# Editing a minibinder against a Gilliamella DUF1364 protein

The target is a DUF1364 domain-containing protein from Gilliamella.

Target sequence: MMIKQVIYRNSKWLDAVKSIEYCVLCGCYCQTQPAHRNEGKGMGMKTDDCACAALCNQCHYQIDNGKELTREERRILLDKAIVLTIIQLARRGKIGVMKA

Starting binder: HMEDDEDDAKDIYRELVEAFKELRNNDEEDSNDDFIEIAERMLELIDSPGSSSASSDLYDKALMLLQNFLGHVAVFNDDDDDEDDDDDDRDDG

Here is the predicted structure of the unmutated complex.
Amino acid sequence: MMIKQVIYRNSKWLDAVKSIEYCVLCGCYCQTQPAHRNEGKGMGMKTDDCACAALCNQCHYQIDNGKELTREERRILLDKAIVLTIIQLARRGKIGVMKA
Amino acid sequence: HMEDDEDDAKDIYRELVEAFKELRNNDEEDSNDDFIEIAERMLELIDSPGSSSASSDLYDKALMLLQNFLGHVAVFNDDDDDEDDDDDDRDDG
């Protein structure tokens, strides 16, 4: 059975990501930006708002255009940053599991 | 053992499936600590030295698993509550 696409949209999630004041990859203090997966380039996969990372401009640029890593390595790095961002949101109490 | 990286990735993925399932069903204690542990386990999947497209598929599935769980995750305390939900579930074409 194939897994269906699920699109997650939540503007409050994006606002929470922007509240992270450091880049989750390099640690520099900056106005972070939500860096979505590169779903719109060529083959769109997902546009989920929870699939974004709090990155500085430099790390975001390196993921999009960096020459030091392969395209696959940049994709993996972005996915790592996404999960790091989710962990930070949870540690900061910006997100949490709802009780039944 | 010097076993295949693919087997390690599959084992981590299966652990993630079970962990999210348990988290959905049993939320009495510190579910946030459990959620953080699951997310940290997902980092291990992403960091595992996947050398093939099969490993790439597994981490994509893990992210979807997380995204599906996010229906049980609330965003706290950024009270930019506009009026309602954003109404972006409307089919506008």

Every structure and binding outcome here comes from computation rather than experiment.

## Trial 1

Q: What does E28->Y/I36->V/Q67->N do to the starting binder, the first template?

A: It brings a large predicted loss. Y28 reaches target V97, but the shorter V36 loses target A90, and N67 drops the hydrogen bond to target D48. Both shortened side chains may fall short of their partners.

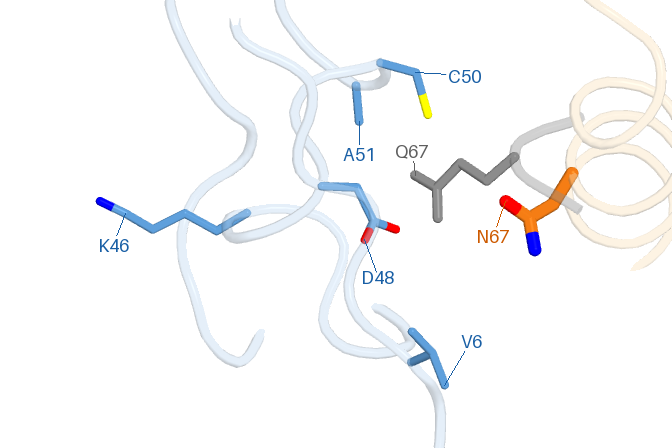
Q67->N near target D48 and C50, with old side chains gray, new ones orange and target residues blue. Only one of the repeated predictions is pictured each time, with dashes for its possible hydrogen bonds; the text goes by what most predictions agree on, which may be fewer bonds.

## Trial 2

Q: How does the binder fare with S31->G/Y59->F/F76->Q?

A: Computed binding goes down. G31 only grazes target V97, which serine packed against. Q76 keeps its backbone hydrogen bond to target K94 but loses the packing there. F59 extends from target I76 to D79 and K80, though a shifted pose blurs each edit's share.

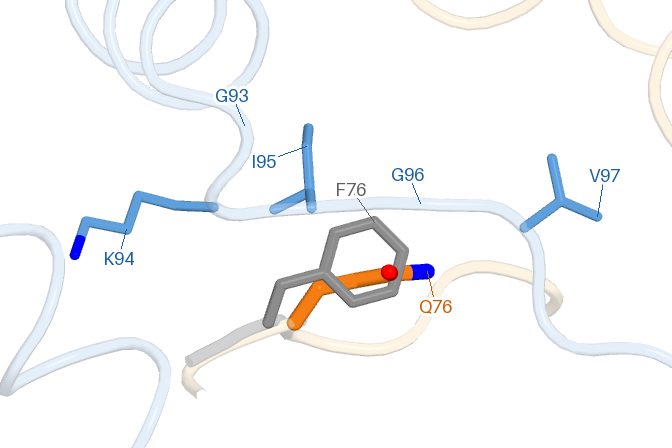
F76->Q beside target K94, I95 and G96.

## Trial 3

Q: What about L16->M/F76->Q?

A: This is expected to hurt badly. M16 gains target V83 and I87, but the binder shifts and its F35 leaves target I86 and A90. Q76 still hydrogen-bonds to target K94. Both designs carrying it shift, hinting that the aromatic ring helps seat the binder.

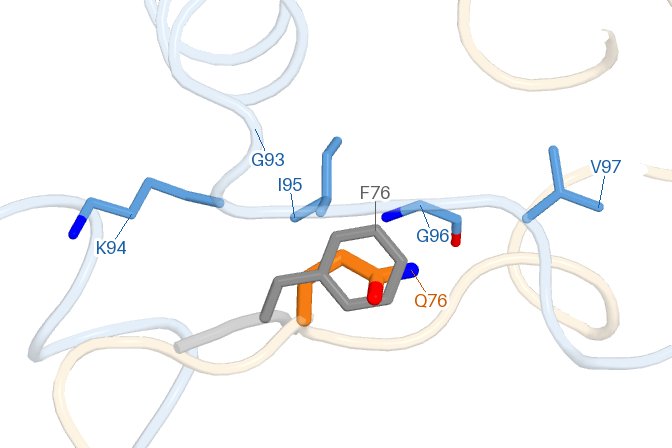
F76->Q near target G93, K94 and I95.

## Trial 4

Q: What follows from N32->R/M42->F/L70->D?

A: The predicted loss is severe, with no reliable placement of the binder. Previously, N32 hydrogen-bonded to target V97, M42 touched target V83, and L70 lay against target W13 and C50. A charge on that hydrophobic patch could be costly, as could the added bulk elsewhere.

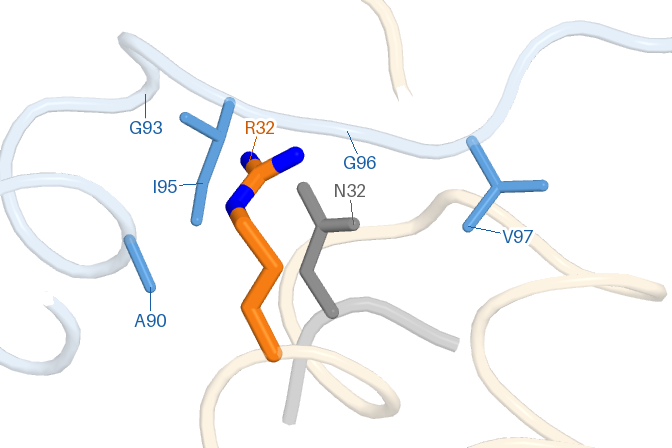
N32->R with target A90, I95 and V97.

## Trial 5

Q: What is the effect of D30->K/Y59->F?

A: Computed binding goes up, and this becomes the template. Position 30, in a loop, has no lasting contact before or after. F59 moves from target I76 to D79 and V83, where shedding the hydroxyl may suit nonpolar packing. Y59->F also featured in trial 2's loss, so it is no guarantee.

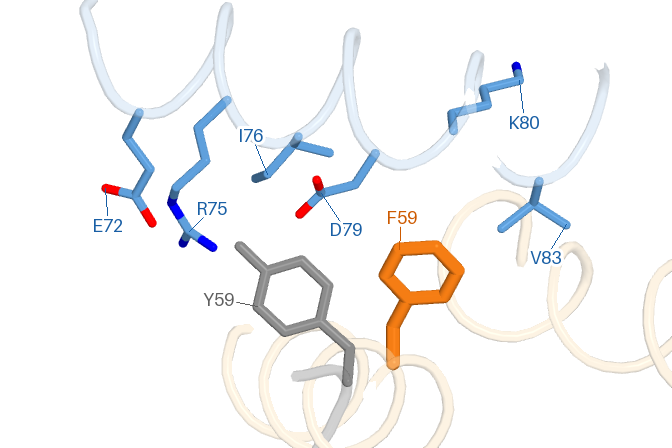
Y59->F among target I76, D79 and V83.

## Trial 6

Q: How does the template respond to E40->D/D80->E/D82->A?

A: The set is predicted to be deleterious. E40 formed a salt bridge with target R91, which D40, one carbon shorter, apparently cannot reach. The two loop edits give up only faint contacts with target K12.

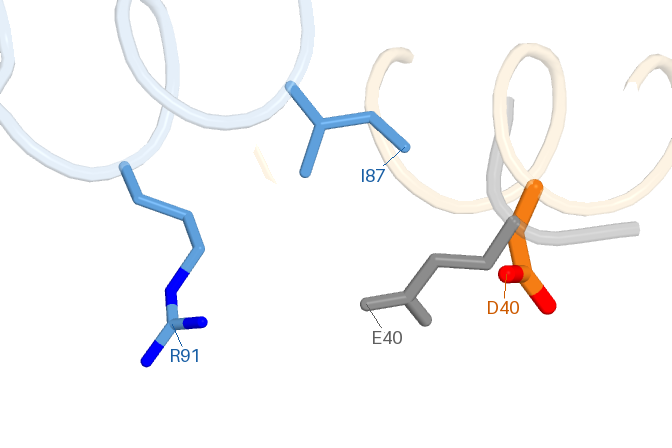
E40->D with target I87 and R91.

## Trial 7

Q: What happens with F69->A/N77->T?

A: A loss is predicted. F69 rested on target V97 and N77 on target K12, and neither replacement holds a contact. Alanine probably offers too little surface to stand in for the ring.

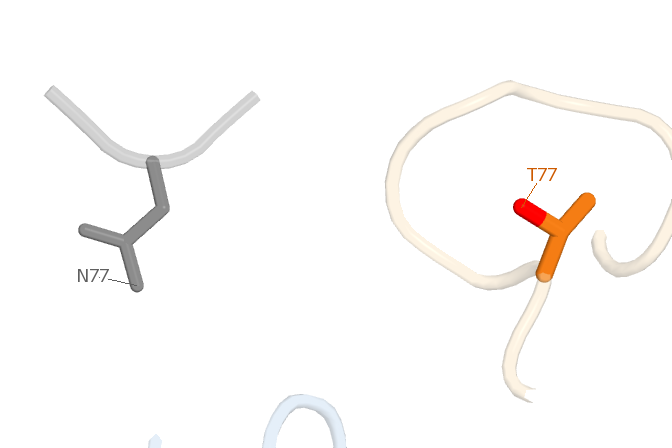
N77->T, with the old binder laid onto the new pose and no target residue close enough to draw.

## Trial 8

Q: Where does F69->W/L70->I/V73->S leave the binder?

A: It is predicted to be neutral, so the template stays. In a shifted pose, W69 keeps target V97 and adds G96, while I70 adds target Y8, I86 and I95. S73 gives up valine's packing on target W13 and I95. These changes may cancel.

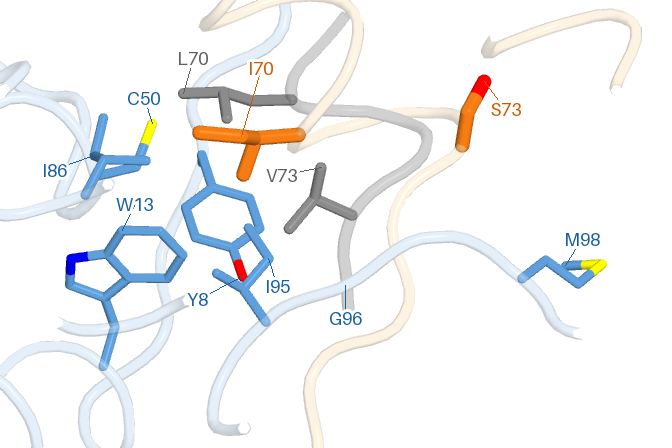
L70->I/V73->S near target Y8, W13, I86 and I95.

## Trial 9

Q: What comes of H1->S/A39->L/A74->Q?

A: A predicted gain makes this the new template. A39 touched only target I87, whereas L39 spans V83, I86 and I87, plausibly filling space along that hydrophobic helix face. Q74 preserves the backbone hydrogen bond to target G96 and the packing on M98. Position 1 stays off the interface.

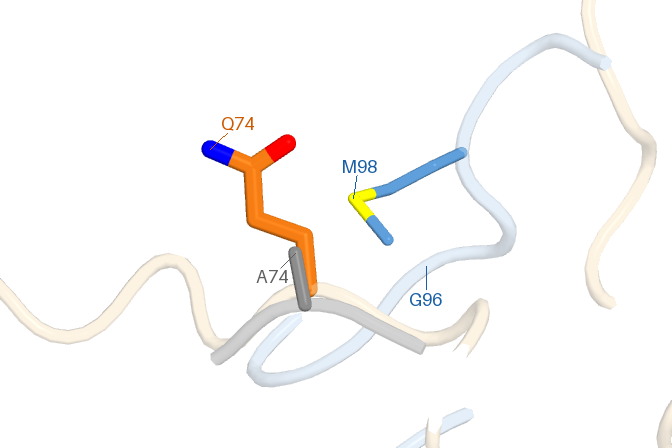
A74->Q beside target G96 and M98.

## Trial 10

Q: How does I36->D/V75->Y affect the binder?

A: Computed binding falls sharply and the pose moves. D36 loses isoleucine's contacts with target I87, A90 and R91, a patch that seems to need nonpolar packing despite the arginine. Y75 trades target K12 and W13 for Y8 and N10, perhaps being too large for valine's place.

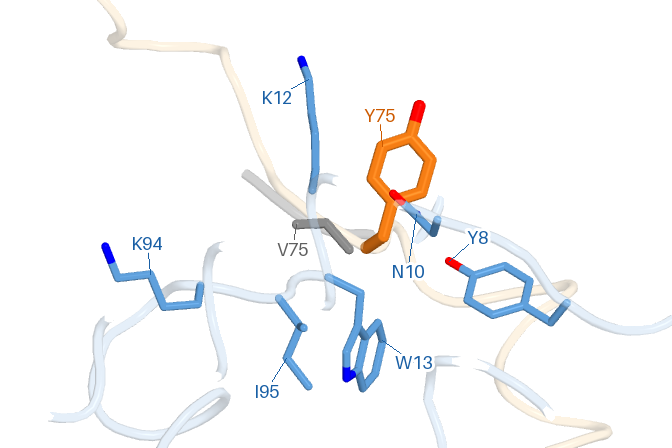
V75->Y with target Y8, N10, K12 and W13.

## Trial 11

Q: What does D5->I/L63->M/N77->V do?

A: It is predicted to be beneficial and is carried forward as the template. Flexible M63 keeps target D79 and adds V83, though binder F59 loses that contact. V77 packs against target K12, which asparagine only brushed, possibly using lysine's hydrocarbon stem. Position 5 makes no steady contact either way.

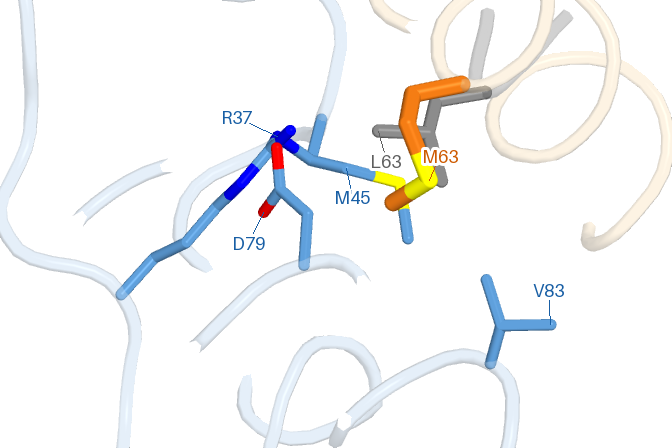
L63->M near target D79 and V83.

## Trial 12

Q: What is the result of I36->Y/L66->V/H72->N?

A: The edits are expected to hurt greatly, and no dependable pose emerges. I36 had packed on target A90 and R91, L66 had grazed target V83 and I86, and H72 had a backbone hydrogen bond with target M98. Tyrosine may be too bulky, and valine suits helices less than leucine does.

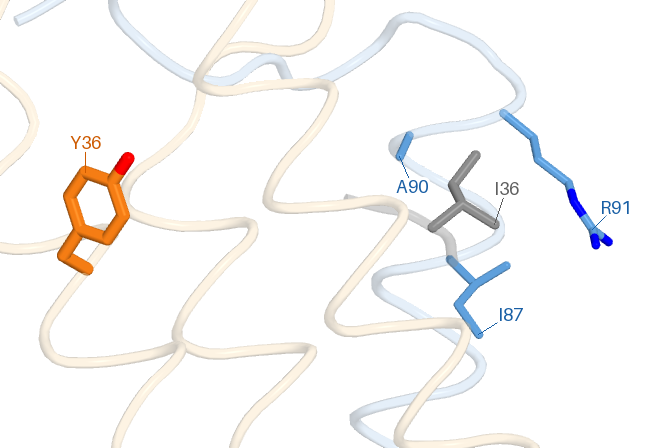
I36->Y near target I87, A90 and R91, with the variant laid onto the earlier design's pose.

## Trial 13

Q: How does L23->F/N26->Q turn out?

A: Computed binding goes down. F23 meets target V97 as leucine did, and position 26 has no steady contact in either form. These contacts do not explain the loss, although binder H72 also loses its backbone bond to target M98.

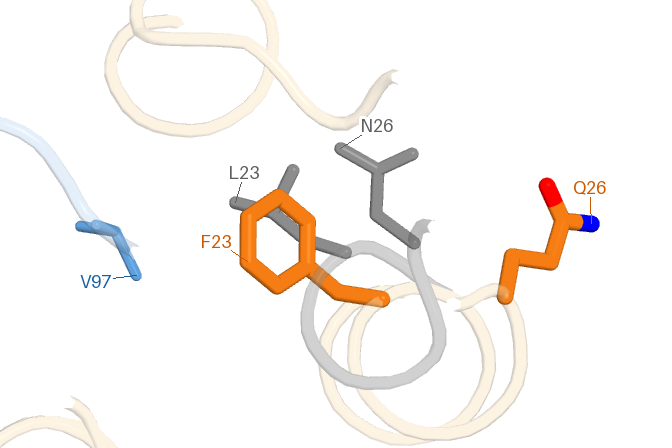
L23->F/N26->Q with target V97.

## Trial 14

Q: What happens to the template with L23->M/I36->Y/L43->H?

A: A large loss is predicted, along with a changed pose. M23 retains target V97, but Y36 keeps only target A90. H43 exchanges leucine's contacts with target K80, V83 and L84 for I87 alone. A polar ring probably fits this greasy stretch poorly.

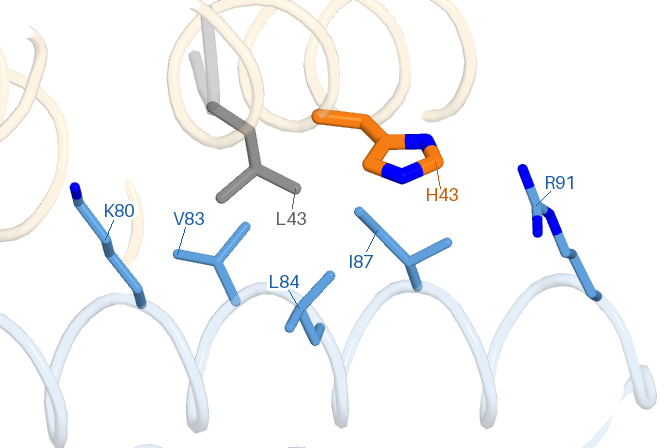
L43->H among target K80, V83, L84 and I87.

## Trial 15

Q: What about F35->A/Q67->E/Q74->V?

A: This is predicted to be strongly deleterious, and the binder repositions. A35 loses the ring's packing on target I86 and V97. E67 leaves target M45 and hydrogen-bonds to the backbone of D48, but sits near its negative charge. V74 loses the backbone bond to target G96. Any of these could contribute.

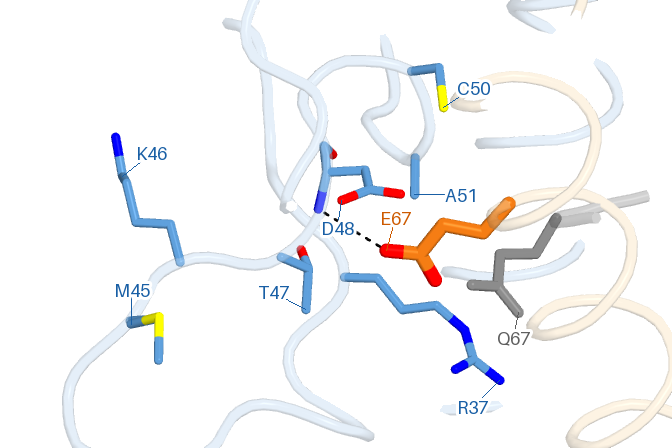
Q67->E near target M45, D48 and A51.

## Trial 16

Q: How does the binder do with L23->Q/D47->Y/D78->Y?

A: The set is expected to hurt. Polar Q23 scarcely reaches target V97, and Y47 loses a faint contact with target K80. Y78 gains a backbone bond to target K94 and packs on I95 and G96. Meanwhile, target M98 switches its backbone partner from binder H72 to Q74, suggesting a slipped strand pairing.

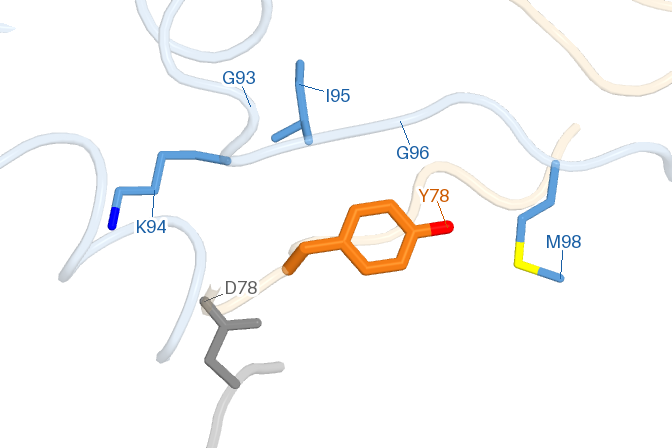
D78->Y near target K94, I95 and G96, with the old binder laid onto the new pose.

## Trial 17

Q: What does E28->K/V73->M/V75->D change?

A: Computed binding drops and the pose shifts. K28 loses a slight contact with target K99. The valines packed on target K12, W13 and I95, whereas M73 merely brushes target G96 and D75 holds no contact. Losing two compact, strand-favoring side chains is a likely cause.

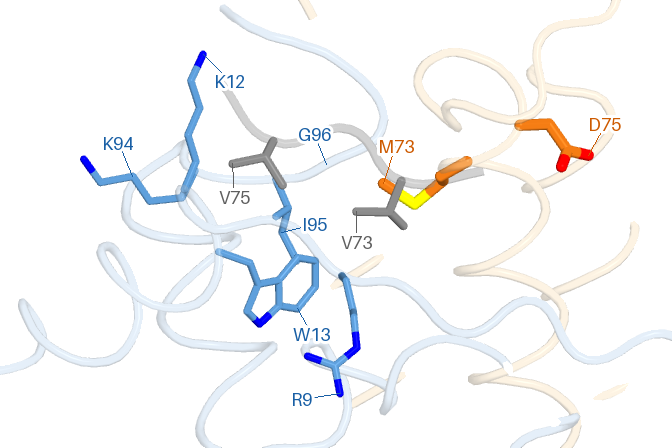
V73->M/V75->D with target K12, W13, I95 and G96.

## What the target wants

The best design is the template from trial 11, with a confidently modelled interface and a large predicted gain over the start. It carries H1->S/D5->I/D30->K/A39->L/Y59->F/L63->M/A74->Q/N77->V.

Final binder: SMEDIEDDAKDIYRELVEAFKELRNNDEEKSNDDFIEILERMLELIDSPGSSSASSDLFDKAMMLLQNFLGHVQVFVDDDDDEDDDDDDRDDG

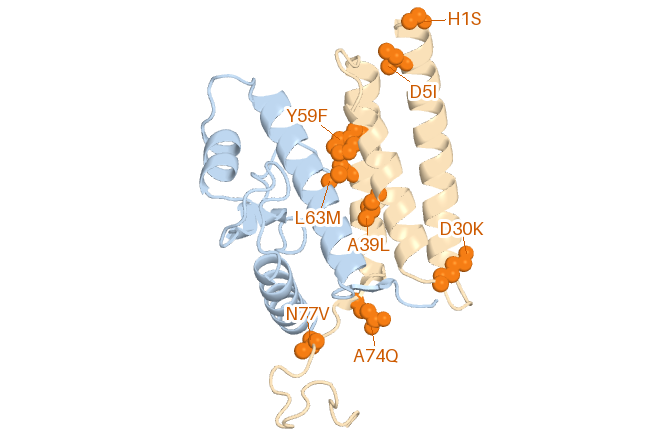
The final complex, with the target pale blue, the binder pale orange and side chains that differ from the start as orange spheres.

Edits always came in groups, so single-position preferences are inferences. Along the target helix from D79 to R91, the predictions favor hydrophobic binder residues: F35, I36, L39, L43, F59 and M63. They also favor E40, long enough to pair with target R91. Every design replacing I36 has a large predicted loss.

The target strand around G96 calls for backbone pairing with binder H72, Q74 and F76. The predictions favor leucine at binder 23 and an aromatic ring at 69 against target V97, plus phenylalanine at 76. Near target K12 and W13, they favor valines at binder 73, 75 and 77, although S73 is tolerated alongside W69 and I70.

They disfavor acidic residues at binder 36, 67, 70 and 75, tyrosine at 36 or 75, histidine at 43, and trimming the rings at 35 and 69 to alanine.